# Fitting a helical minibinder to a Maritalea TIGR02453 family protein

The target, a TIGR02453 family protein from Maritalea, possibly a single domain of it: MNIENVQAFLAALEKNNEKAWFDDHKQTYQDDIVTPILSLVAAVHEPLAALNPPLRAEAKTNGSLRRIYRDTRFSKDKTPYNTHVHLVFWAGHHATKSPGTHIALHKDGYGFGAGFWALDKEQLARMRAQIVSDEGKKISDVVGAVEAHGVQLMAPQLARVPRGFDADVPYANWLKYKGLVVRNARQPYDPAVFNNVDKLRDFVVEICANMSPLNRYLMEHVF

The starting design, an 87-residue minibinder: MSEEEREKAREQAIDLLEGLIKRLEKNPSAKEEIIERIKEYLMSGSGLYEFKMARLLSMAVEFEPEEAQMLINYIKKMLDEVKKEGQ

Co-folded model of the target and the binder:
């Protein structure tokens, strides 16, 4: 990957976010973004499948590399393209309905995160049962383990412990969550990593491995 | 966050909320599209209105089509609050 070219393309796309411009620069998008990223996704396939939980890596557009097109049907902003590159590696069957690890590339830096944003009623009940059980400490240990790698748990969705639960049980504050997501602040690119195929592969595998405790907790107890 | 970054993030939030209202008015059963749009906003990484959007996402996951007008009314109230903060 040439990360300087990726950054330049995303910056230019932001300034020229229209179909005519994108069509004129589509070969650059294919050569500098799509081809290198699909090669990266293919290269991480086996290492990610060996994690616990196993993560799926699908080397195709609208697989692990998300589409660049925006859905503008109900938006006042009719710009047709996302100005970031989005990667996802997921546990289970569906990229959008499973816990996963996400990576975003922007013109000025990158970020990553993991988890799942909003649990359904049955998933939420299972998580809450785990929290109030004799093993309720586990959610705190799991989140602490992934936060040690420079991500932060996003804010809880509830201000108070929900009704029907004793606010004085150990770990009761975890009942305020209806989803568990960790992410970091946007990081500057390290060209020594991003411009080296083997180092970038190993870095992506490391990100996914470091997020495994959260994705494992969700798959074992919630999903 | 600079004042310019905050204003851009506010405009993106307004565009999201207005789009959700329009989509639900056209199709009260558009649950998965609503969920996906809110997730995309949260993944953009600004952090502005994170609490409001996470709460809205939880409501979107749980609502039924018969409840779409209540969800629309909630989003309209949120939209008014976001617009007021921008003056």
């Amino acid at each position: 990957m040439n990360i300087e070219n990726v950054q330049a393309f995303l910056a230019a796309l932001e300034k020229n976010n229209e179909k005519a411009w994108f069509d004129d620069h589509k070969q650059t998008y294919q050569d500098d973004i799509v081809t290198p990223i699909l090669s990266l996704v293919a290269a991480v396939h086996e290492p990610l499948a060996a994690l616990n939980p196993p993560l799926r890596a699908e080397a195709k557009t609208n697989g692990s590399l998300r589409r660049i097109y925006r859905d503008t049907r109900f938006s006042k902003d009719k710009t047709p393209y996302n100005t970031h590159v989005h990667l996802v590696f997921w546990a289970g069957h569906h990229a959008t309905k499973s816990p996963g690890t996400h990576i975003a590339l922007h013109k000025d830096g990158y970020g990553f995160g993991a988890g799942f944003w909003a649990l359904d009623k049955e998933q939420l009940a299972r998580m809450r049962a785990q929290i109030v059980s004799d093993e309720g400490k586990k959610i705190s240990d799991v989140v602490g383990a992934v936060e040690a790698h420079g991500v932060q748990l996003m804010a809880p969705q509830l201000a108070r412990v929900p009704r029907g639960f004793d606010a004085d049980v150990p770990y009761a504050n975890w009942l305020k969550y209806k989803g568990l997501v960790v992410r970091n602040a946007r990081q500057p690119y390290d060209p020594a990593v991003f411009n080296n195929v083997d180092k970038l592969r190993d870095f992506v595998v490391e990100i996914c491995a470091n997020m495994s405790p959260l994705n494992r907790y969700l798959m074992e107890h919630v999903f | 966050m600079s004042e310019e970054e905050r204003e851009k993030a506010r405009e993106q939030a307004i565009d999201l909320l207005e789009g959700l209202i329009k989509r639900l008015e056209k199709n009260p059963s558009a649950k998965e599209e609503i969920i996906e749009r809110i997730k995309e906003y949260l993944m953009s990484g600004s952090g502005l209105y994170e609490f409001k959007m996470a709460r809205l996402l939880s409501m979107a996951v749980e609502f039924e089509p018969e409840e779409a007008q209540m969800l629309i009314n909630y989003i309209k109230k949120m939209l008014d609050e976001v617009k007021k903060e921008g003056q």

The site consists largely of target loops, with some strand and helix. Binder helix 1 lies along the target's Phe74 and Ser75, helix 2 meets its Thr96, His102 and Trp117, and helix 3 runs past its Trp117, Gln157 and Lys178.

All structures and shifts in binding described here are computed, and none is confirmed by measurement. Each step makes one change to the binder and compares the result with the template, meaning the best design so far.

## Around the target's Trp117 and Phe74

A quick check on Leu42→Lys in helix 2: is the prediction a gain, a loss or a wash? A large loss. Leu42 rests against the target's Trp117, and its backbone hydrogen-bonds to the target's Arg183. The lysine variant cannot be placed reliably on the target, so its contacts are unknown. A plausible cause is that a positive charge replaces a nonpolar contact, close to an arginine. Leu42 stays.

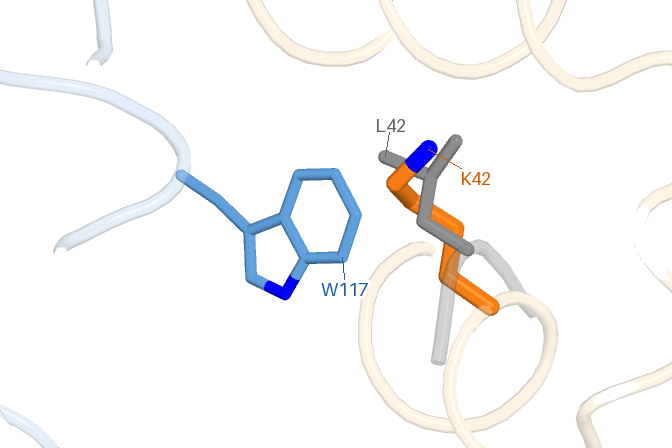
Leu42→Lys beside the target's Trp117, with the old side chain gray, the new one orange and target residues blue. Throughout, dashed lines are the polar contacts of just the one model drawn; only those that persist from model to model count as bonds in the text.

Is Arg23→Met, in helix 1, predicted to bind better than the template, worse or the same? Better. Both side chains lie against the target's Phe74, so the contacts alone do not explain the gain. Methionine may suit the spot because it covers the ring without bringing a positive charge toward a loop that already carries Arg73 and Lys76. Met23 enters the template.

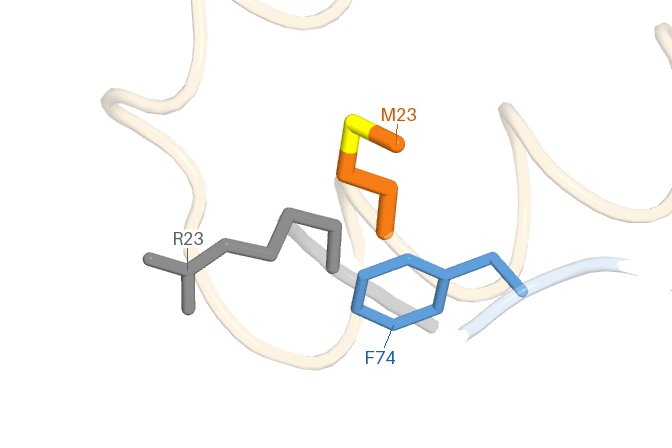
Arg23→Met next to the target's Phe74.

Does Met23→Trp bind more tightly than this new template in the model? No, predicted binding is weaker. Tryptophan keeps the contact with the target's Phe74 and adds its Arg73, while the binder's Phe51 gains contacts with the target's Pro156 and Gln157. The extra contact does not pay, perhaps because a rigid double ring fits this loop less comfortably than a flexible chain. Met23 remains.

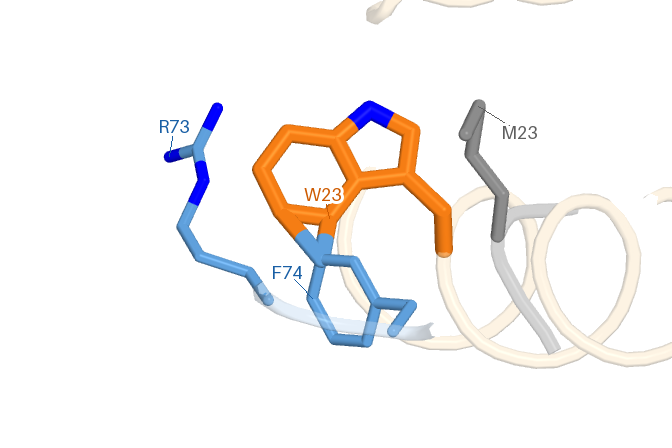
Met23→Trp with the target's Arg73 and Phe74.

## Helix 3 and the loop leading into it

What is the forecast for Arg55→Lys in helix 3: gain, loss or wash? A wash. Arginine only grazes the target's Gln157 and Ala159, and lysine only grazes Gln157. Exchanging one flexible, positive side chain for another at the rim of the interface appears to matter little. The template keeps Arg55.

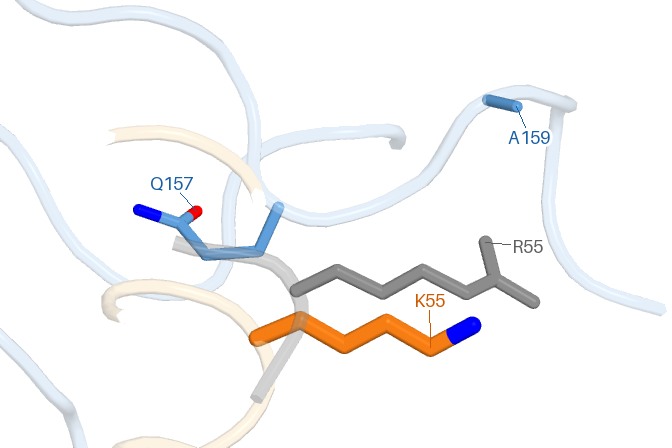
Arg55→Lys near the target's Gln157 and Ala159.

Should we expect Leu57→Gln to be better, worse or the same? Much worse, by the prediction. Leu57 sits against the target's Trp117 and Ala118, whereas glutamine retains only Ala118. Elsewhere, the binder's Phe51 picks up the target's Pro156 and the binder's Ser58 hydrogen-bonds to the target's Lys178, but these do not make up the difference. As at position 42, the likely lesson is that Trp117 needs nonpolar cover. Leu57 stays.

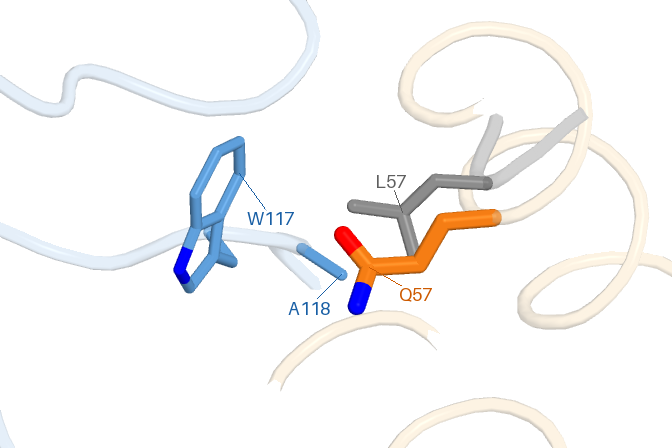
Leu57→Gln beside the target's Trp117 and Ala118.

Does Gly45→Glu, in the loop between helices 2 and 3, tighten predicted binding? No, it is essentially unchanged. Glycine hardly reaches the target's Arg183, while glutamate forms a salt bridge with the target's Arg186. A salt bridge can yield little when both partners must give up favorable contact with water, which may be the case here. The change is not kept.

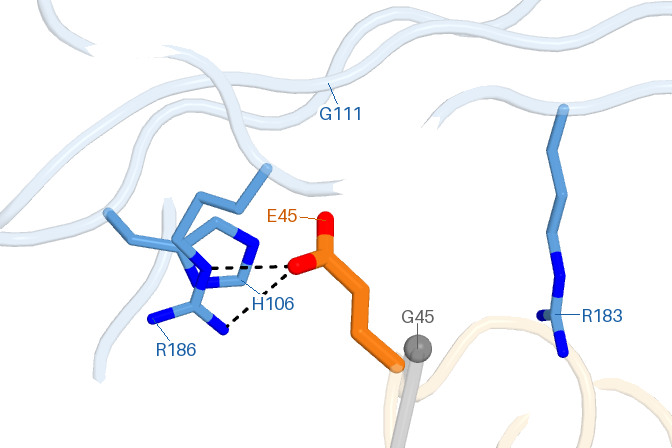
Gly45→Glu among the target's His106, Gly111, Arg183 and Arg186.

How about Arg55→Trp: a computed gain, loss or wash? A loss. Tryptophan turns arginine's glancing contact into real packing against the target's Gln157 and Leu158, so the contacts give no clear reason for the decline. Since lysine is tolerated, this rim position may prefer a flexible, water-friendly side chain to a bulky ring. Arg55 remains.

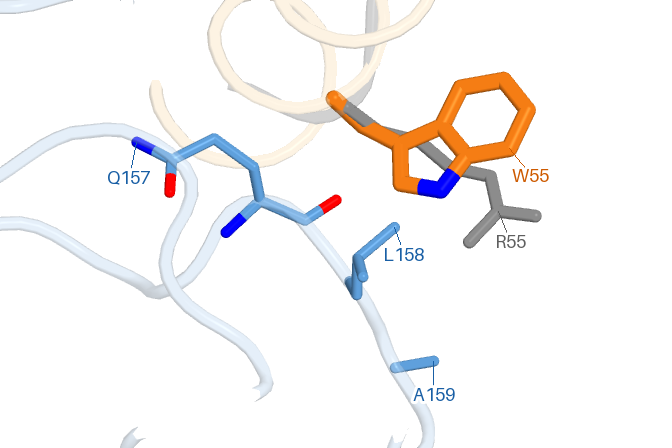
Arg55→Trp alongside the target's Gln157, Leu158 and Ala159.

## The target's strands and neighboring loops

Is Met43→Trp, in helix 2, modelled as better than the template, worse or the same? Far better. Methionine touches the target's His102 and Trp117. Tryptophan keeps both and also reaches His86, Gly113, Ala114, Val181 and Arg183 on the target's strands. Elsewhere, the binder's Glu50 now lies against the target's Trp117, and the binder's Glu5 comes near the like-charged target Asp108.

The pattern suggests a pocket that methionine only partly fills. The small Gly113 and Ala114 could leave room for a broad ring, with the histidines and valine forming walls around it. Trp43 joins Met23 in the template.

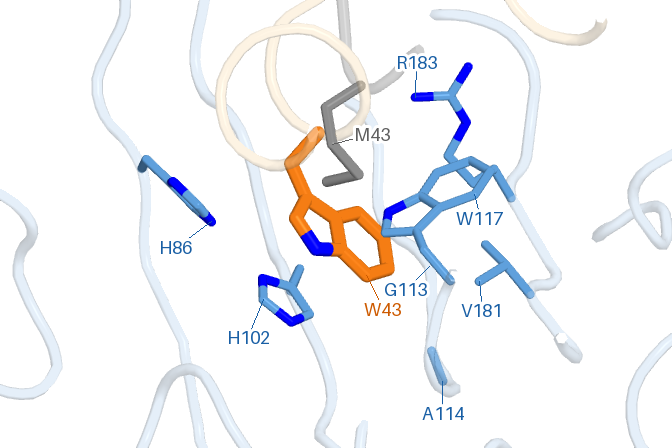
Met43→Trp among the target's His86, His102, Gly113, Ala114, Trp117, Val181 and Arg183.

Is Lys26→Gln, in helix 1, expected to hold the target more tightly? No, predicted binding is about the same. Either residue leans on the target's Phe74. The contact probably depends on the hydrocarbon stem they share more than on the group at the tip. Lys26 is retained.

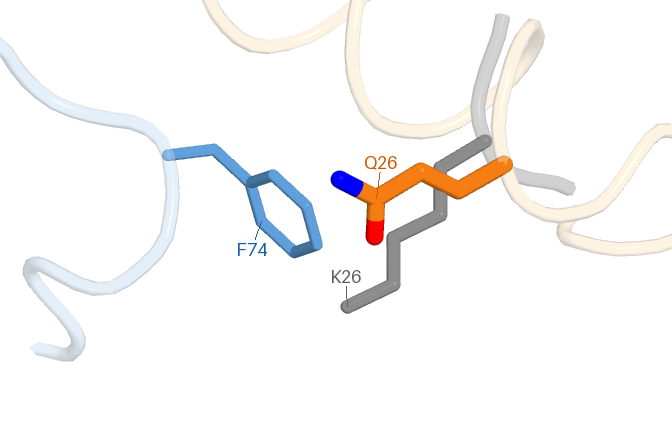
Lys26→Gln next to the target's Phe74.

Does Glu50→Thr, in helix 3, come out of the model as a gain, a loss or a wash? A wash. Glutamate contacts the target's Trp117 and forms a salt bridge with its Arg183. Threonine keeps the Trp117 contact and offers Arg183 a hydrogen bond instead. A neutral polar partner seems to serve this arginine about as well as a charged one. Glu50 stays.

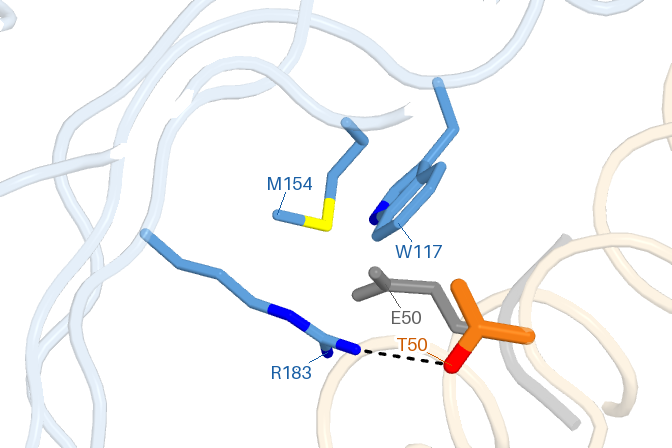
Glu50→Thr with the target's Trp117, Met154 and Arg183.

Where does the prediction put Lys22→Ile, in helix 1: better, worse or the same? The same. Lysine merely brushes the target's Phe74, and isoleucine settles against it. With the binder's Met23 and Lys26 already on that ring, further nonpolar cover may have little to add. The template keeps Lys22.

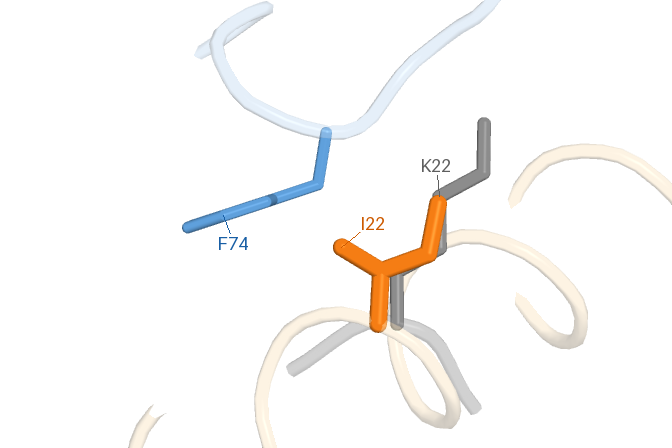
Lys22→Ile beside the target's Phe74.

Does Lys39→Phe, in helix 2, strengthen modelled binding? No, predicted binding is much weaker. Lysine hydrogen-bonds to the backbone of the target's Thr96. Phenylalanine lies against the target's Thr96 and His102 but has no donor in its side chain, and the binder's Glu36 also loses its contact with Thr96. The ring may leave a backbone carbonyl covered yet without a partner. Lys39 stays.

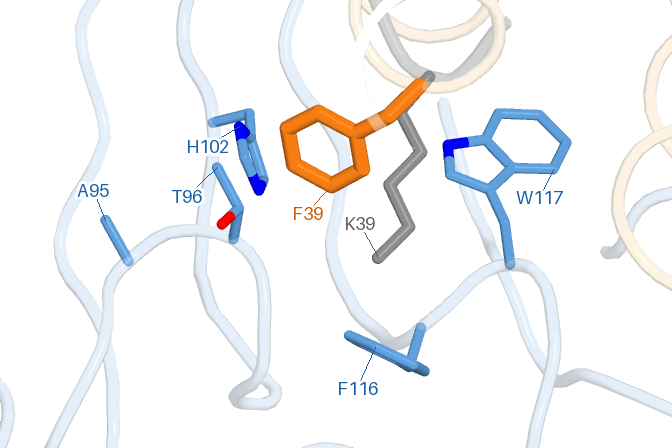
Lys39→Phe near the target's Ala95, Thr96, His102, Phe116 and Trp117.

## The target's Gln157, Phe74 and Thr96 loops

For Phe51→Trp in helix 3, does the calculation show a gain, a loss or a wash? A wash. Both rings rest on the target's Ala155, and tryptophan adds a hydrogen bond to the backbone of the target's Pro156. That bond may simply replace one made with water. Either aromatic residue appears to serve, and Phe51 is retained.

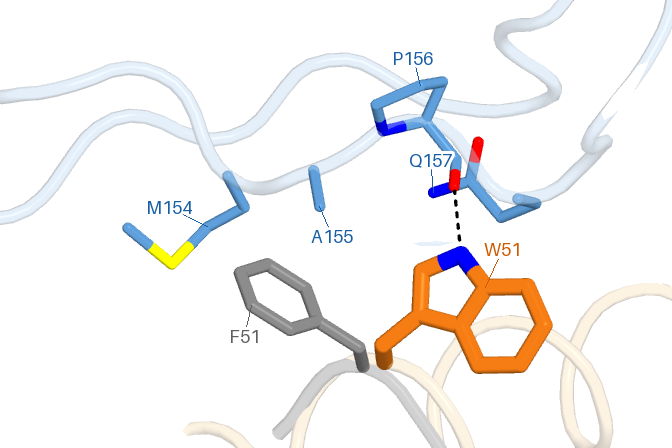
Phe51→Trp along the target's Met154, Ala155, Pro156 and Gln157.

Is Ser58→Thr, also in helix 3, predicted to be better, worse or the same? Better. Serine contacts the target's Lys178, while threonine contacts both Lys178 and the target's Gln157. The added methyl group probably fills a small gap between them without sacrificing the hydroxyl. Thr58 joins Met23 and Trp43 in the template.

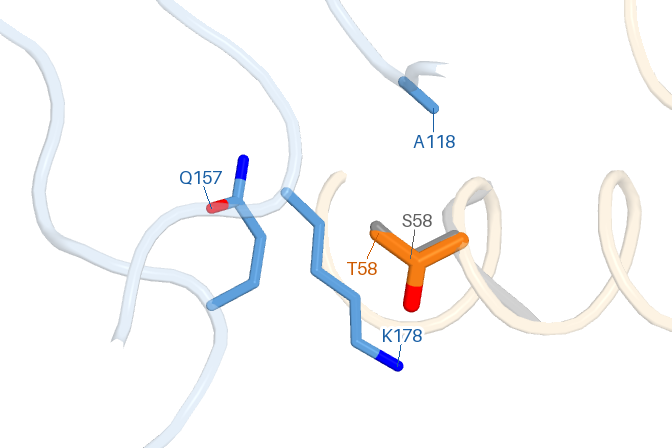
Ser58→Thr with the target's Ala118, Gln157 and Lys178.

Does Met23→Gln bind more tightly than the template, as computed? No, there is essentially no difference. Glutamine lies against the target's Phe74 just as methionine does. Elsewhere, the binder's Arg55 gains contact with the target's Gln157, and the binder's Glu33 is no longer close to the like-charged target Asp71. Taken with the arginine and tryptophan results, this suggests that position 23 favors a slim, uncharged side chain, which need not be strongly hydrophobic. Met23 stays.

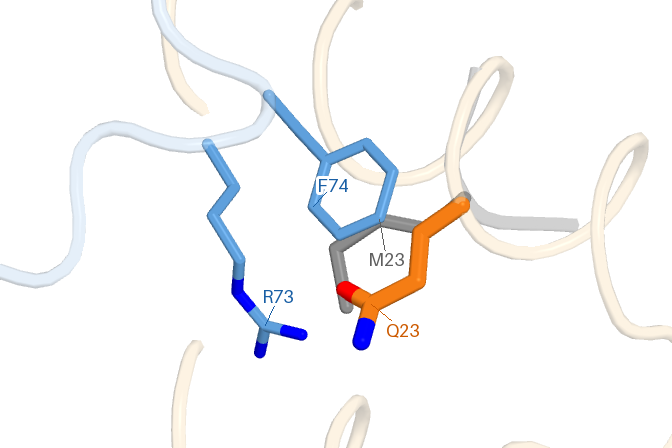
Met23→Gln next to the target's Arg73 and Phe74.

With Thr58 now in the template, is Lys39→Phe a predicted gain, loss or wash? A loss, though a less severe one than before. The ring now lies against the target's Phe116 and Trp117, and the hydrogen bond to the backbone of the target's Thr96 is again missing. Both placements of the ring fare worse than lysine, which points to that bond as the likely common factor. Lys39 remains.

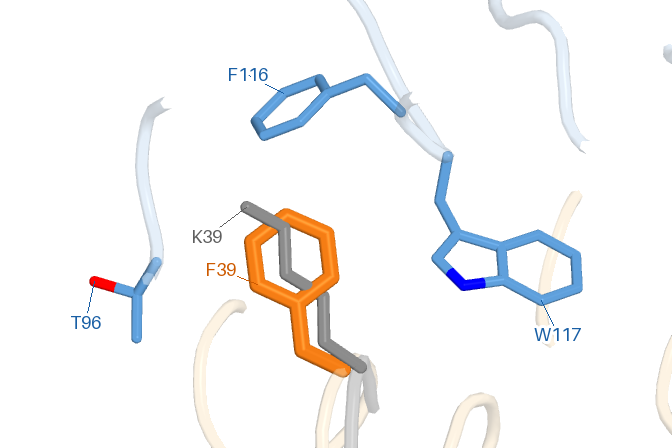
Lys39→Phe with the target's Thr96, Phe116 and Trp117.

## The interface as a whole

The best design carries Arg23→Met/Met43→Trp/Ser58→Thr. It is predicted to bind far better than the starting design, and its interface is modelled with confidence.

Its sequence: MSEEEREKAREQAIDLLEGLIKMLEKNPSAKEEIIERIKEYLWSGSGLYEFKMARLLTMAVEFEPEEAQMLINYIKKMLDEVKKEGQ

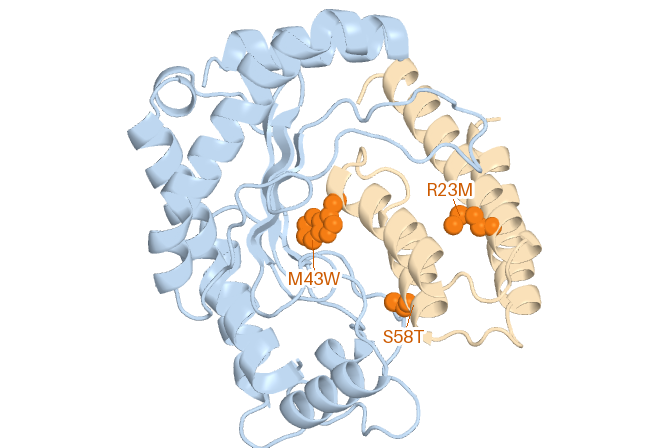
The final complex, with the target pale blue, the binder pale orange and the side chains that differ from the start shown as orange spheres.

The predictions favor a nonpolar center on the binder. Tryptophan at position 43 reaches across the target's strands from His86 and His102 to Val181, and leucines at 42 and 57 cover the target's Trp117. Beside this center, they favor lysine at binder position 39, donating a hydrogen bond to the backbone of the target's Thr96.

Toward the edges, the models prefer threonine at binder position 58, between the target's Gln157 and Lys178, and a slim, neutral residue such as methionine or glutamine at 23, against the target's Phe74. Position 50 accepts glutamate or threonine as a partner for the target's Arg183, position 51 accepts phenylalanine or tryptophan, and position 55 accepts arginine or lysine. The changes tried at 22, 26 and 45 make little predicted difference.

The predictions argue against charged or polar replacements for the two leucines, phenylalanine in place of Lys39, and tryptophan at 23 or 55. Added bulk is favored where the target appears to have room to enclose it, and a new contact alone is no assurance of tighter predicted binding.